Target, a cyanobacterial protein containing a von Hippel-Lindau tumour suppressor beta domain: MSLKNCFWTSAVILGTFATLMPVPVLAQKKHPAEEIGIRSVNGNLSTSITFVNNRQQIVKVQWLDYRGKRKFYKTLSPSEQYDQQTYLTHPWLITDTSNNSLYLFFPDAQPRTIEIQ

Starting nanobody: QVQLQESGGGLVQAGGSLRLSCTYSGQTGSIVYLGWFRQAPGKERETVATIFVSFGILQYADAVKGRFTISRDNAKDTVYLEMNSLKPEDTAVYYCASLNQLGYGYWYVNWGQGTQVTVSS

The two are predicted to dock like this:
Amino acid sequence: MSLKNCFWTSAVILGTFATLMPVPVLAQKKHPAEEIGIRSVNGNLSTSITFVNNRQQIVKVQWLDYRGKRKFYKTLSPSEQYDQQTYLTHPWLITDTSNNSLYLFFPDAQPRTIEIQ
Amino acid sequence: QVQLQESGGGLVQAGGSLRLSCTYSGQTGSIVYLGWFRQAPGKERETVATIFVSFGILQYADAVKGRFTISRDNAKDTVYLEMNSLKPEDTAVYYCASLNQLGYGYWYVNWGQGTQVTVSS
Repeated sequence: MSLKNCFWTSAVILGTFATLMPVPVLAQKKHPAEEIGIRSVNGNLSTSITFVNNRQQIVKVQWLDYRGKRKFYKTLSPSEQYDQQTYLTHPWLITDTSNNSLYLFFPDAQPRTIEIQ
Repeated sequence: QVQLQESGGGLVQAGGSLRLSCTYSGQTGSIVYLGWFRQAPGKERETVATIFVSFGILQYADAVKGRFTISRDNAKDTVYLEMNSLKPEDTAVYYCASLNQLGYGYWYVNWGQGTQVTVSS
């Protein structure tokens, strides 16, 4: 009874789920960079990224730390702008509200504006 | 796409040395990271060493620091893993891989076929 009910919940996403791919609802989609263990590396070159959310959906700005783990920094509403101090060798991950990866960015040696599309 | 071909694996006594080579070809301008990975029987694949291509920044797993060296020869489109002071625990299939970026935001990983390294005690 209870196991079947839990299972049907996972299988109910018929239309879209069946046409795209069988990604479990409870599983968090990793970025390819995360799959191979990309992480922040200590560096002395300070810089900044300005994130501009040009999507119509909310996104999350997340740092990949020195162990390659996500650390949440900011939720951006549509059109919101967010300035983030960082270092050249520090990757930043953009996810949707369900923590599915959308983009990964590295800073530039000069301050960089990233328009999330 | 990027194609990767490993070579240089084999059987070696503990304390010995091996050099692995990985030749890459294709859309090599898209490569952001190159690395060596390994998988021992019954274990998950793990990172051994990587190069962040744009800045030449190297990373090593703690287990191999001081013993292994990753390097790149741009003229030969080849990445190397120099393995010294080998231990039986280093026995694994070693894979070369690239992390590639094509255009804005699109990323993919490409893997070589693997080369076996066996370290006997």

The site on the target includes a helical patch (Pro32, Ala33, Ile36), strand residues Tyr103 to Phe105 and Glu115, and loop residues such as His31, Ile38, Arg39, Val41, Leu88, Thr89 and Phe106. The nanobody meets it with all three CDRs and part of its framework. Numbering runs sequentially along each chain, without an antibody scheme. All structures and binding outcomes here are computed, not measured. Each mutant is built on, and compared with, the best design so far, called the parent.

Leu99 to Ile, in CDR3, is predicted to impair binding. The leucine rests against target Pro32, Ala33, Ile36 and Ile38, whereas the mutant cannot be placed on the target with confidence. Isoleucine is equally hydrophobic but branches nearer the backbone, which suggests that shape matters here. Leu99 stays.

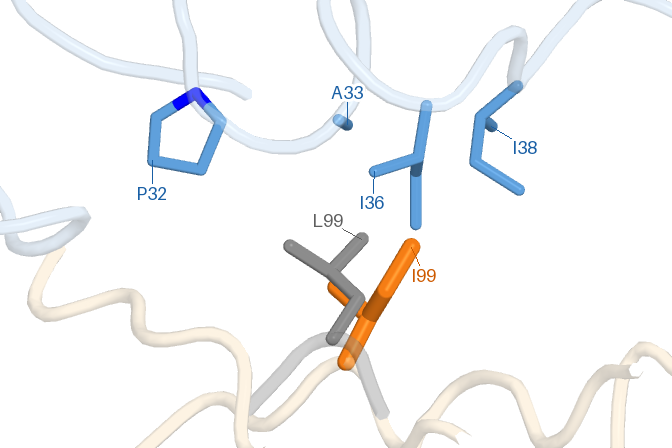
Leu99 to Ile beside target Pro32, Ala33, Ile36 and Ile38, with the old side chain gray, the new one orange and the target's residues blue. In every panel, a dashed line is a polar contact in that particular model; the text goes by what most predictions agree on, which may be fewer bonds.

Phe52 to Met in CDR2, with Leu102 to Ile in CDR3, ranks better. Methionine keeps the contact that phenylalanine makes with target Phe106, and neither residue at 102 touches the target consistently. A flexible side chain may settle more easily against that ring, but the contacts do not show which substitution helps. Both enter the parent.

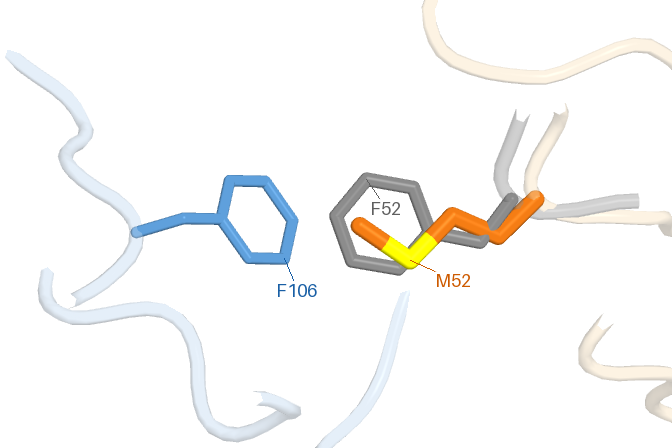
Phe52 to Met beside target Phe106.

With Gln59 to Tyr in CDR2, predicted affinity is higher. The glutamine hydrogen-bonds to the backbone of target Arg39 and lies against that residue and Val41. Tyrosine also bonds to and packs against Arg39, though the Val41 contact drops out, as does a hydrogen bond from binder Trp107 to the target Leu104 backbone. An aromatic face may suit the long arginine side chain. Tyr59 is carried forward.

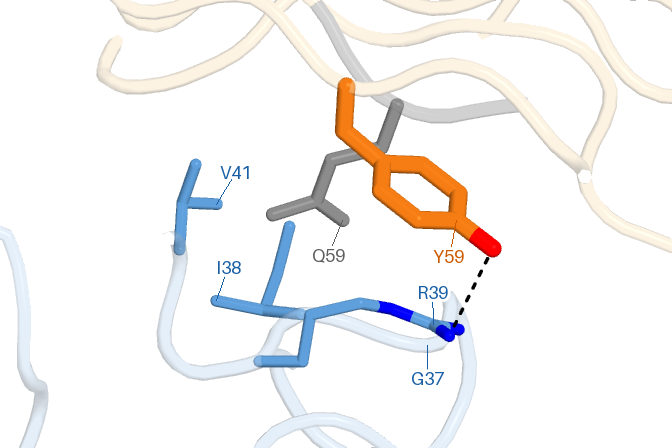
Gln59 to Tyr with target Gly37, Ile38, Arg39 and Val41.

Tyr33 to Thr, in CDR1, is disfavored by the calculation. Tyrosine spans target Ile38 and Phe106, but threonine reaches only Ile38. The lost ring-to-ring contact is the likely cost, and the parent keeps Tyr33.

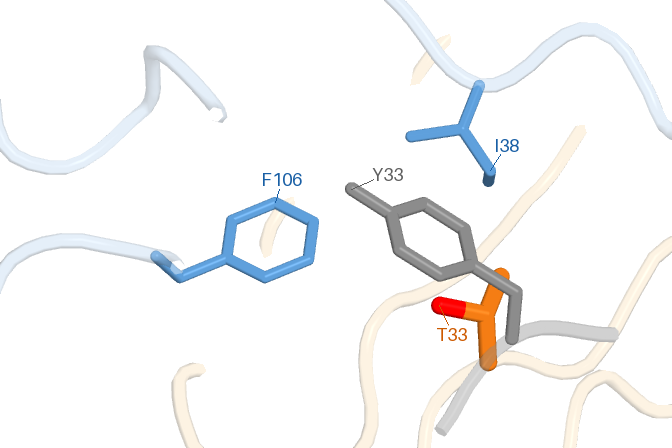
Tyr33 to Thr with target Ile38 and Phe106.

Combining Leu99 to Tyr with Tyr104 to Leu gives a much lower predicted affinity. In the parent, Leu99 sits on the target's helical patch, while Tyr104 in CDR3 packs against target Tyr103 and Phe105 and hydrogen-bonds to the Glu115 backbone. The mutant has no reliable pose. Extra bulk at 99 or the missing ring and hydroxyl at 104 could each be responsible. Neither substitution is kept.

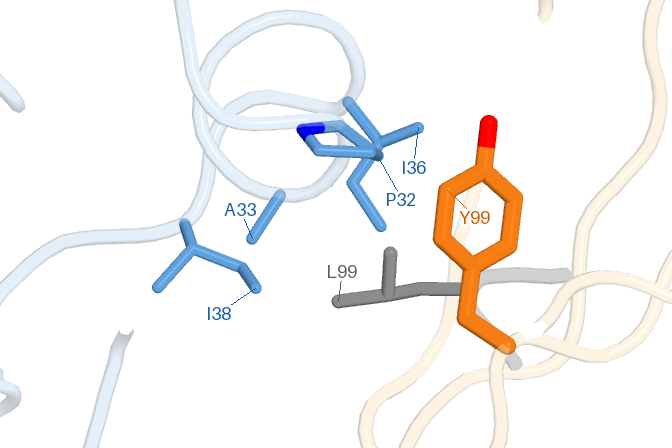
Leu99 to Tyr with target Pro32, Ala33, Ile36 and Ile38.

A mutant carrying Phe55 to Glu in CDR2 and Trp107 to Leu in CDR3 ranks far worse. Phe55 normally covers target Leu88, and Trp107 lies across target His31, Pro32 and Leu104. With both replaced, the binding geometry is uncertain. A charge beside leucine and a smaller side chain in place of the indole are both plausible penalties. The parent is unchanged.

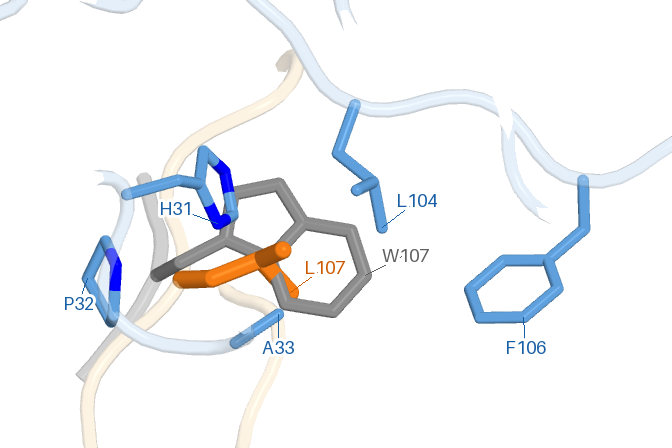
Trp107 to Leu, laid onto the parent's pose, with target His31, Pro32, Ala33, Leu104 and Phe106.

Tyr104 to Glu plus Tyr108 to Thr, both in CDR3, is predicted to bind much worse. Glutamate still touches target Phe105 and forms a salt bridge with target Arg112, but gives up the Tyr103 packing and the Glu115 hydrogen bond. Either residue at 108 only grazes target Pro32. The pose shifts: binder Tyr106 meets target Tyr103, and binder Trp107 leaves Pro32 while bonding to the Leu104 backbone. These new contacts apparently cannot replace the old ones, and the pair is dropped.

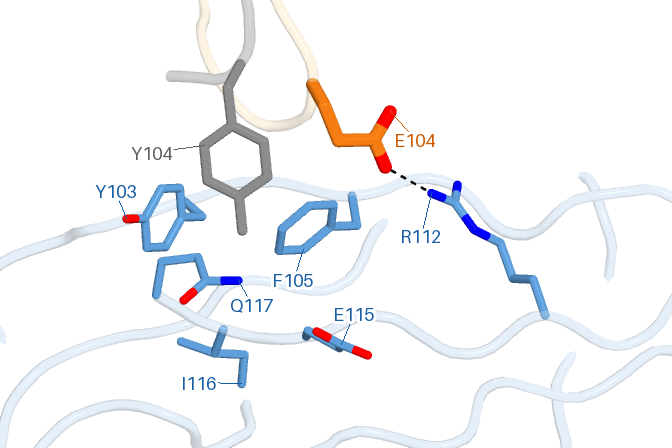
Tyr104 to Glu with target Tyr103, Phe105, Arg112, Glu115, Ile116 and Gln117.

Tyr108 to Arg on its own ranks worse. Both side chains merely brush target Pro32, but contacts change along CDR3. Binder Gly105 and Trp107 gain hydrogen bonds to the target Leu104 backbone, and binder Tyr106 gains packing on target Tyr103. Meanwhile binder Tyr104 loses Tyr103 and Trp107 loses Pro32. Position 108 may therefore help set the loop's shape, which could also have affected the threonine mutant. Tyr108 remains.

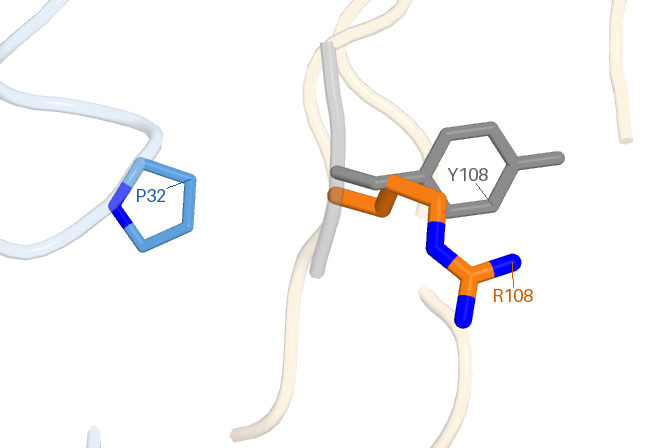
Tyr108 to Arg near target Pro32.

Phe55 to Tyr together with Tyr106 to Ile is predicted to improve binding. The ring at 55 still rests on target Leu88, with no hydrogen bond evident for the added hydroxyl. Position 106, in CDR3, has no stable target contact before or after. The contacts do not explain the gain or assign it to either substitution. This mutant becomes the parent.

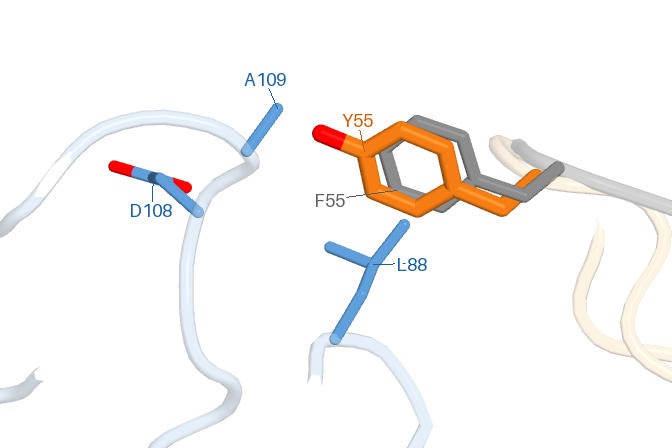
Phe55 to Tyr with target Leu88, Asp108 and Ala109.

The pairing of Ile57 to Leu in CDR2 with Trp107 to Ile is strongly disfavored by the calculation. Leucine at 57 keeps target Thr89 but loses Val41. In this parent, Trp107 hydrogen-bonds to target His31 and packs against His31, Pro32, Leu104 and Phe106; isoleucine loses the bond and Pro32. Binder Leu99 also leaves Pro32, Tyr59 loses its bond to target Arg39, and Tyr104 trades a backbone bond to target Gln117 for packing. The smaller residue at 107 may loosen the interface, though its effect is not isolated. Both are discarded.

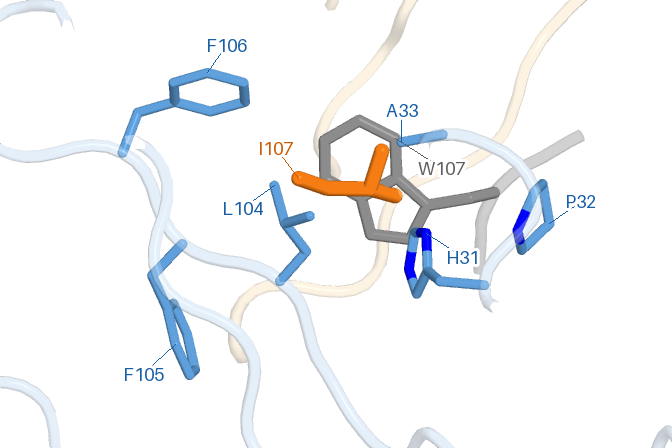
Trp107 to Ile with target His31, Pro32, Ala33, Leu104, Phe105 and Phe106.

Tyr108 to Phe with Val109 to Ile, in CDR3, leaves predicted affinity about the same. Residue 108 still skims target Pro32, and isoleucine packs against target Pro32 and Ile36 as valine does. Binder Ile57 loses target Val41. The hydroxyl at 108 seems dispensable and an extra carbon at 109 tolerable, but without a gain the parent stands.

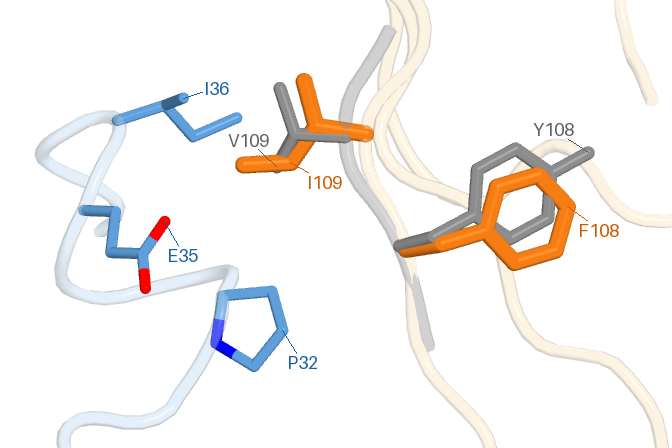
Val109 to Ile and Tyr108 to Phe with target Pro32, Glu35 and Ile36.

Predicted affinity is lower for Thr50 to Ser in CDR2 combined with Tyr104 to Arg. Neither residue at 50 engages the target steadily. Tyr104 packs against target Tyr103 and Phe105 and bonds to the backbones of Glu115 and Gln117, whereas arginine holds no lasting contact. That loss is the likelier cause, although the serine is not tested alone. Neither is retained.

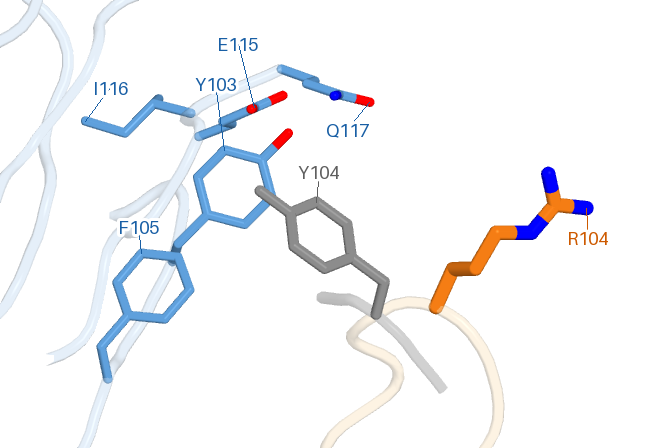
Tyr104 to Arg with target Tyr103, Phe105, Glu115, Ile116 and Gln117.

Val109 to Tyr is predicted to impair binding severely. Valine fits against target Pro32 and Ile36, while the tyrosine mutant yields no trustworthy pose. Since isoleucine appears tolerated, the space probably accepts a compact aliphatic group but not a large ring. Val109 stays.

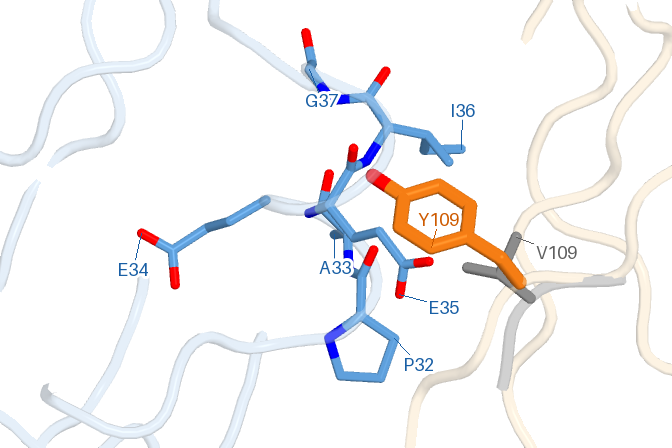
Val109 to Tyr, laid onto the parent's pose, with target residues Pro32 through Gly37.

Substituting Tyr33 to Trp and Met52 to Val produces a mutant that ranks far worse. Both parent residues touch target Phe106. Tryptophan contacts only target Ile38, valine makes no consistent contact, and binder Tyr104 loses its bond to the target Gln117 backbone. Losing both contacts with Phe106 is a plausible cause. As with threonine at 33, the replacement misses that ring, so size alone seems insufficient. The pair is set aside.

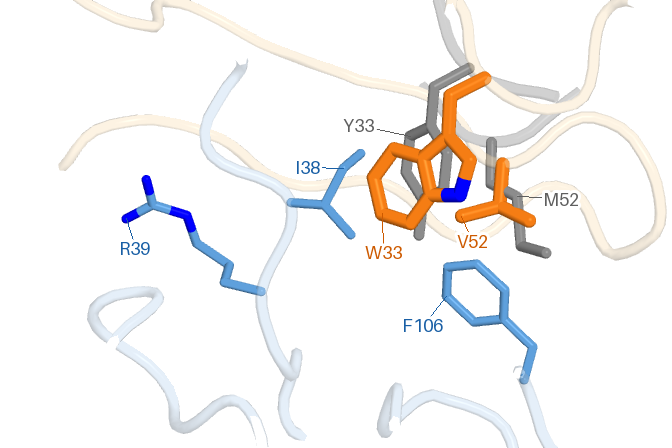
Tyr33 to Trp and Met52 to Val with target Ile38, Arg39 and Phe106.

Leu99 to Tyr, this time with Gly105 to Ser in CDR3, is predicted to bind far worse. Tyrosine retains leucine's contacts with target Pro32, Ala33 and Ile36, adds His31 and Ile38, and hydrogen-bonds to His31. Residue 105 hardly touches target Tyr103 in either form. However, binder Trp107 loses its own bond to His31, Tyr104 its bond to Gln117, and Ile57 its contact with Val41. The larger ring may displace its neighbours, or serine may restrict a loop that needs glycine. The parent keeps both residues.

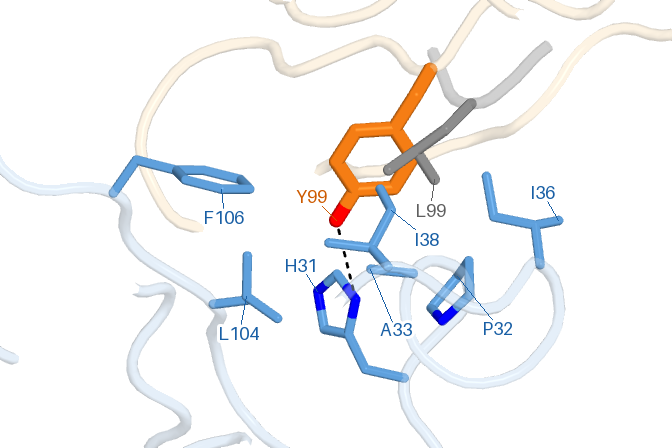
Leu99 to Tyr with target His31, Pro32, Ala33, Ile36, Ile38, Leu104 and Phe106.

Leu58 to Phe, in CDR2, ranks worse. Both residues make only marginal contact with target Val41, but neighbouring Tyr59, which packs against Val41 in this parent, no longer does. The effect is probably indirect, and Leu58 is retained.

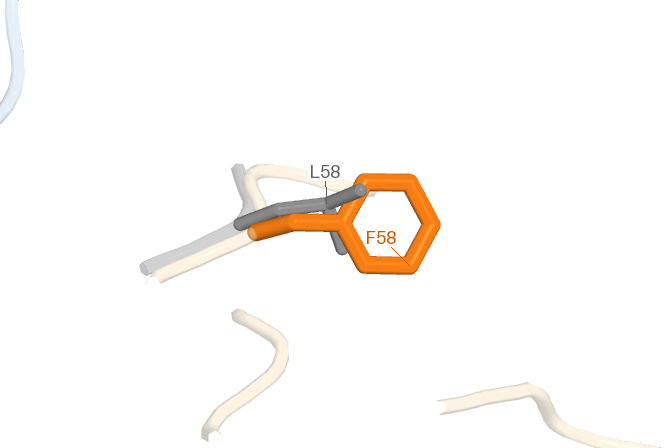
Leu58 to Phe, with no target residue close enough to be drawn.

The best design carries Phe52 to Met, Phe55 to Tyr, Gln59 to Tyr, Leu102 to Ile and Tyr106 to Ile. It ranks far better than the starting nanobody, and its interface is predicted with confidence.

Final sequence: QVQLQESGGGLVQAGGSLRLSCTYSGQTGSIVYLGWFRQAPGKERETVATIMVSYGILYYADAVKGRFTISRDNAKDTVYLEMNSLKPEDTAVYYCASLNQIGYGIWYVNWGQGTQVTVSS

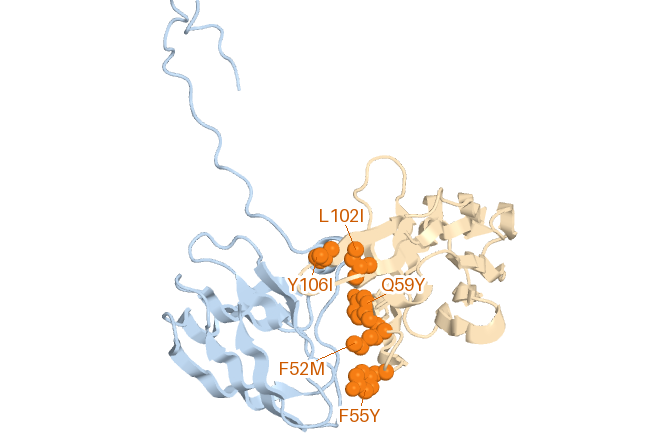
The final complex, with the target pale blue, the binder pale orange and side chains that differ from the start as orange spheres.

Against this target, the predictions favor closely fitted hydrophobic and aromatic contacts. The helical patch prefers leucine at binder position 99 and valine or isoleucine at 109. Framework Phe37, Thr47 and Trp111 also meet target Ile36, though none is varied here. Binder Trp107 supplies a broad ring and a hydrogen bond at target His31, while binder Tyr104 combines packing on target Tyr103 and Phe105 with bonds to the nearby backbone. Both rank better than their replacements, although all of those come in double mutants.

Elsewhere, the calculation favors binder Tyr33 and Met52 against target Phe106, an aromatic residue at 55 over target Leu88, Ile57 against target Val41 and Thr89, and Tyr59 along target Arg39. It argues against bulky rings at 99 and 109, isoleucine at 99, charges at 55 and 104, and smaller residues at 33 and 107. Even positions with little contact deserve care, since Phe58 and Arg108 each lower predicted affinity. An added salt bridge or hydrogen bond is no sign of improvement when established contacts are lost alongside it.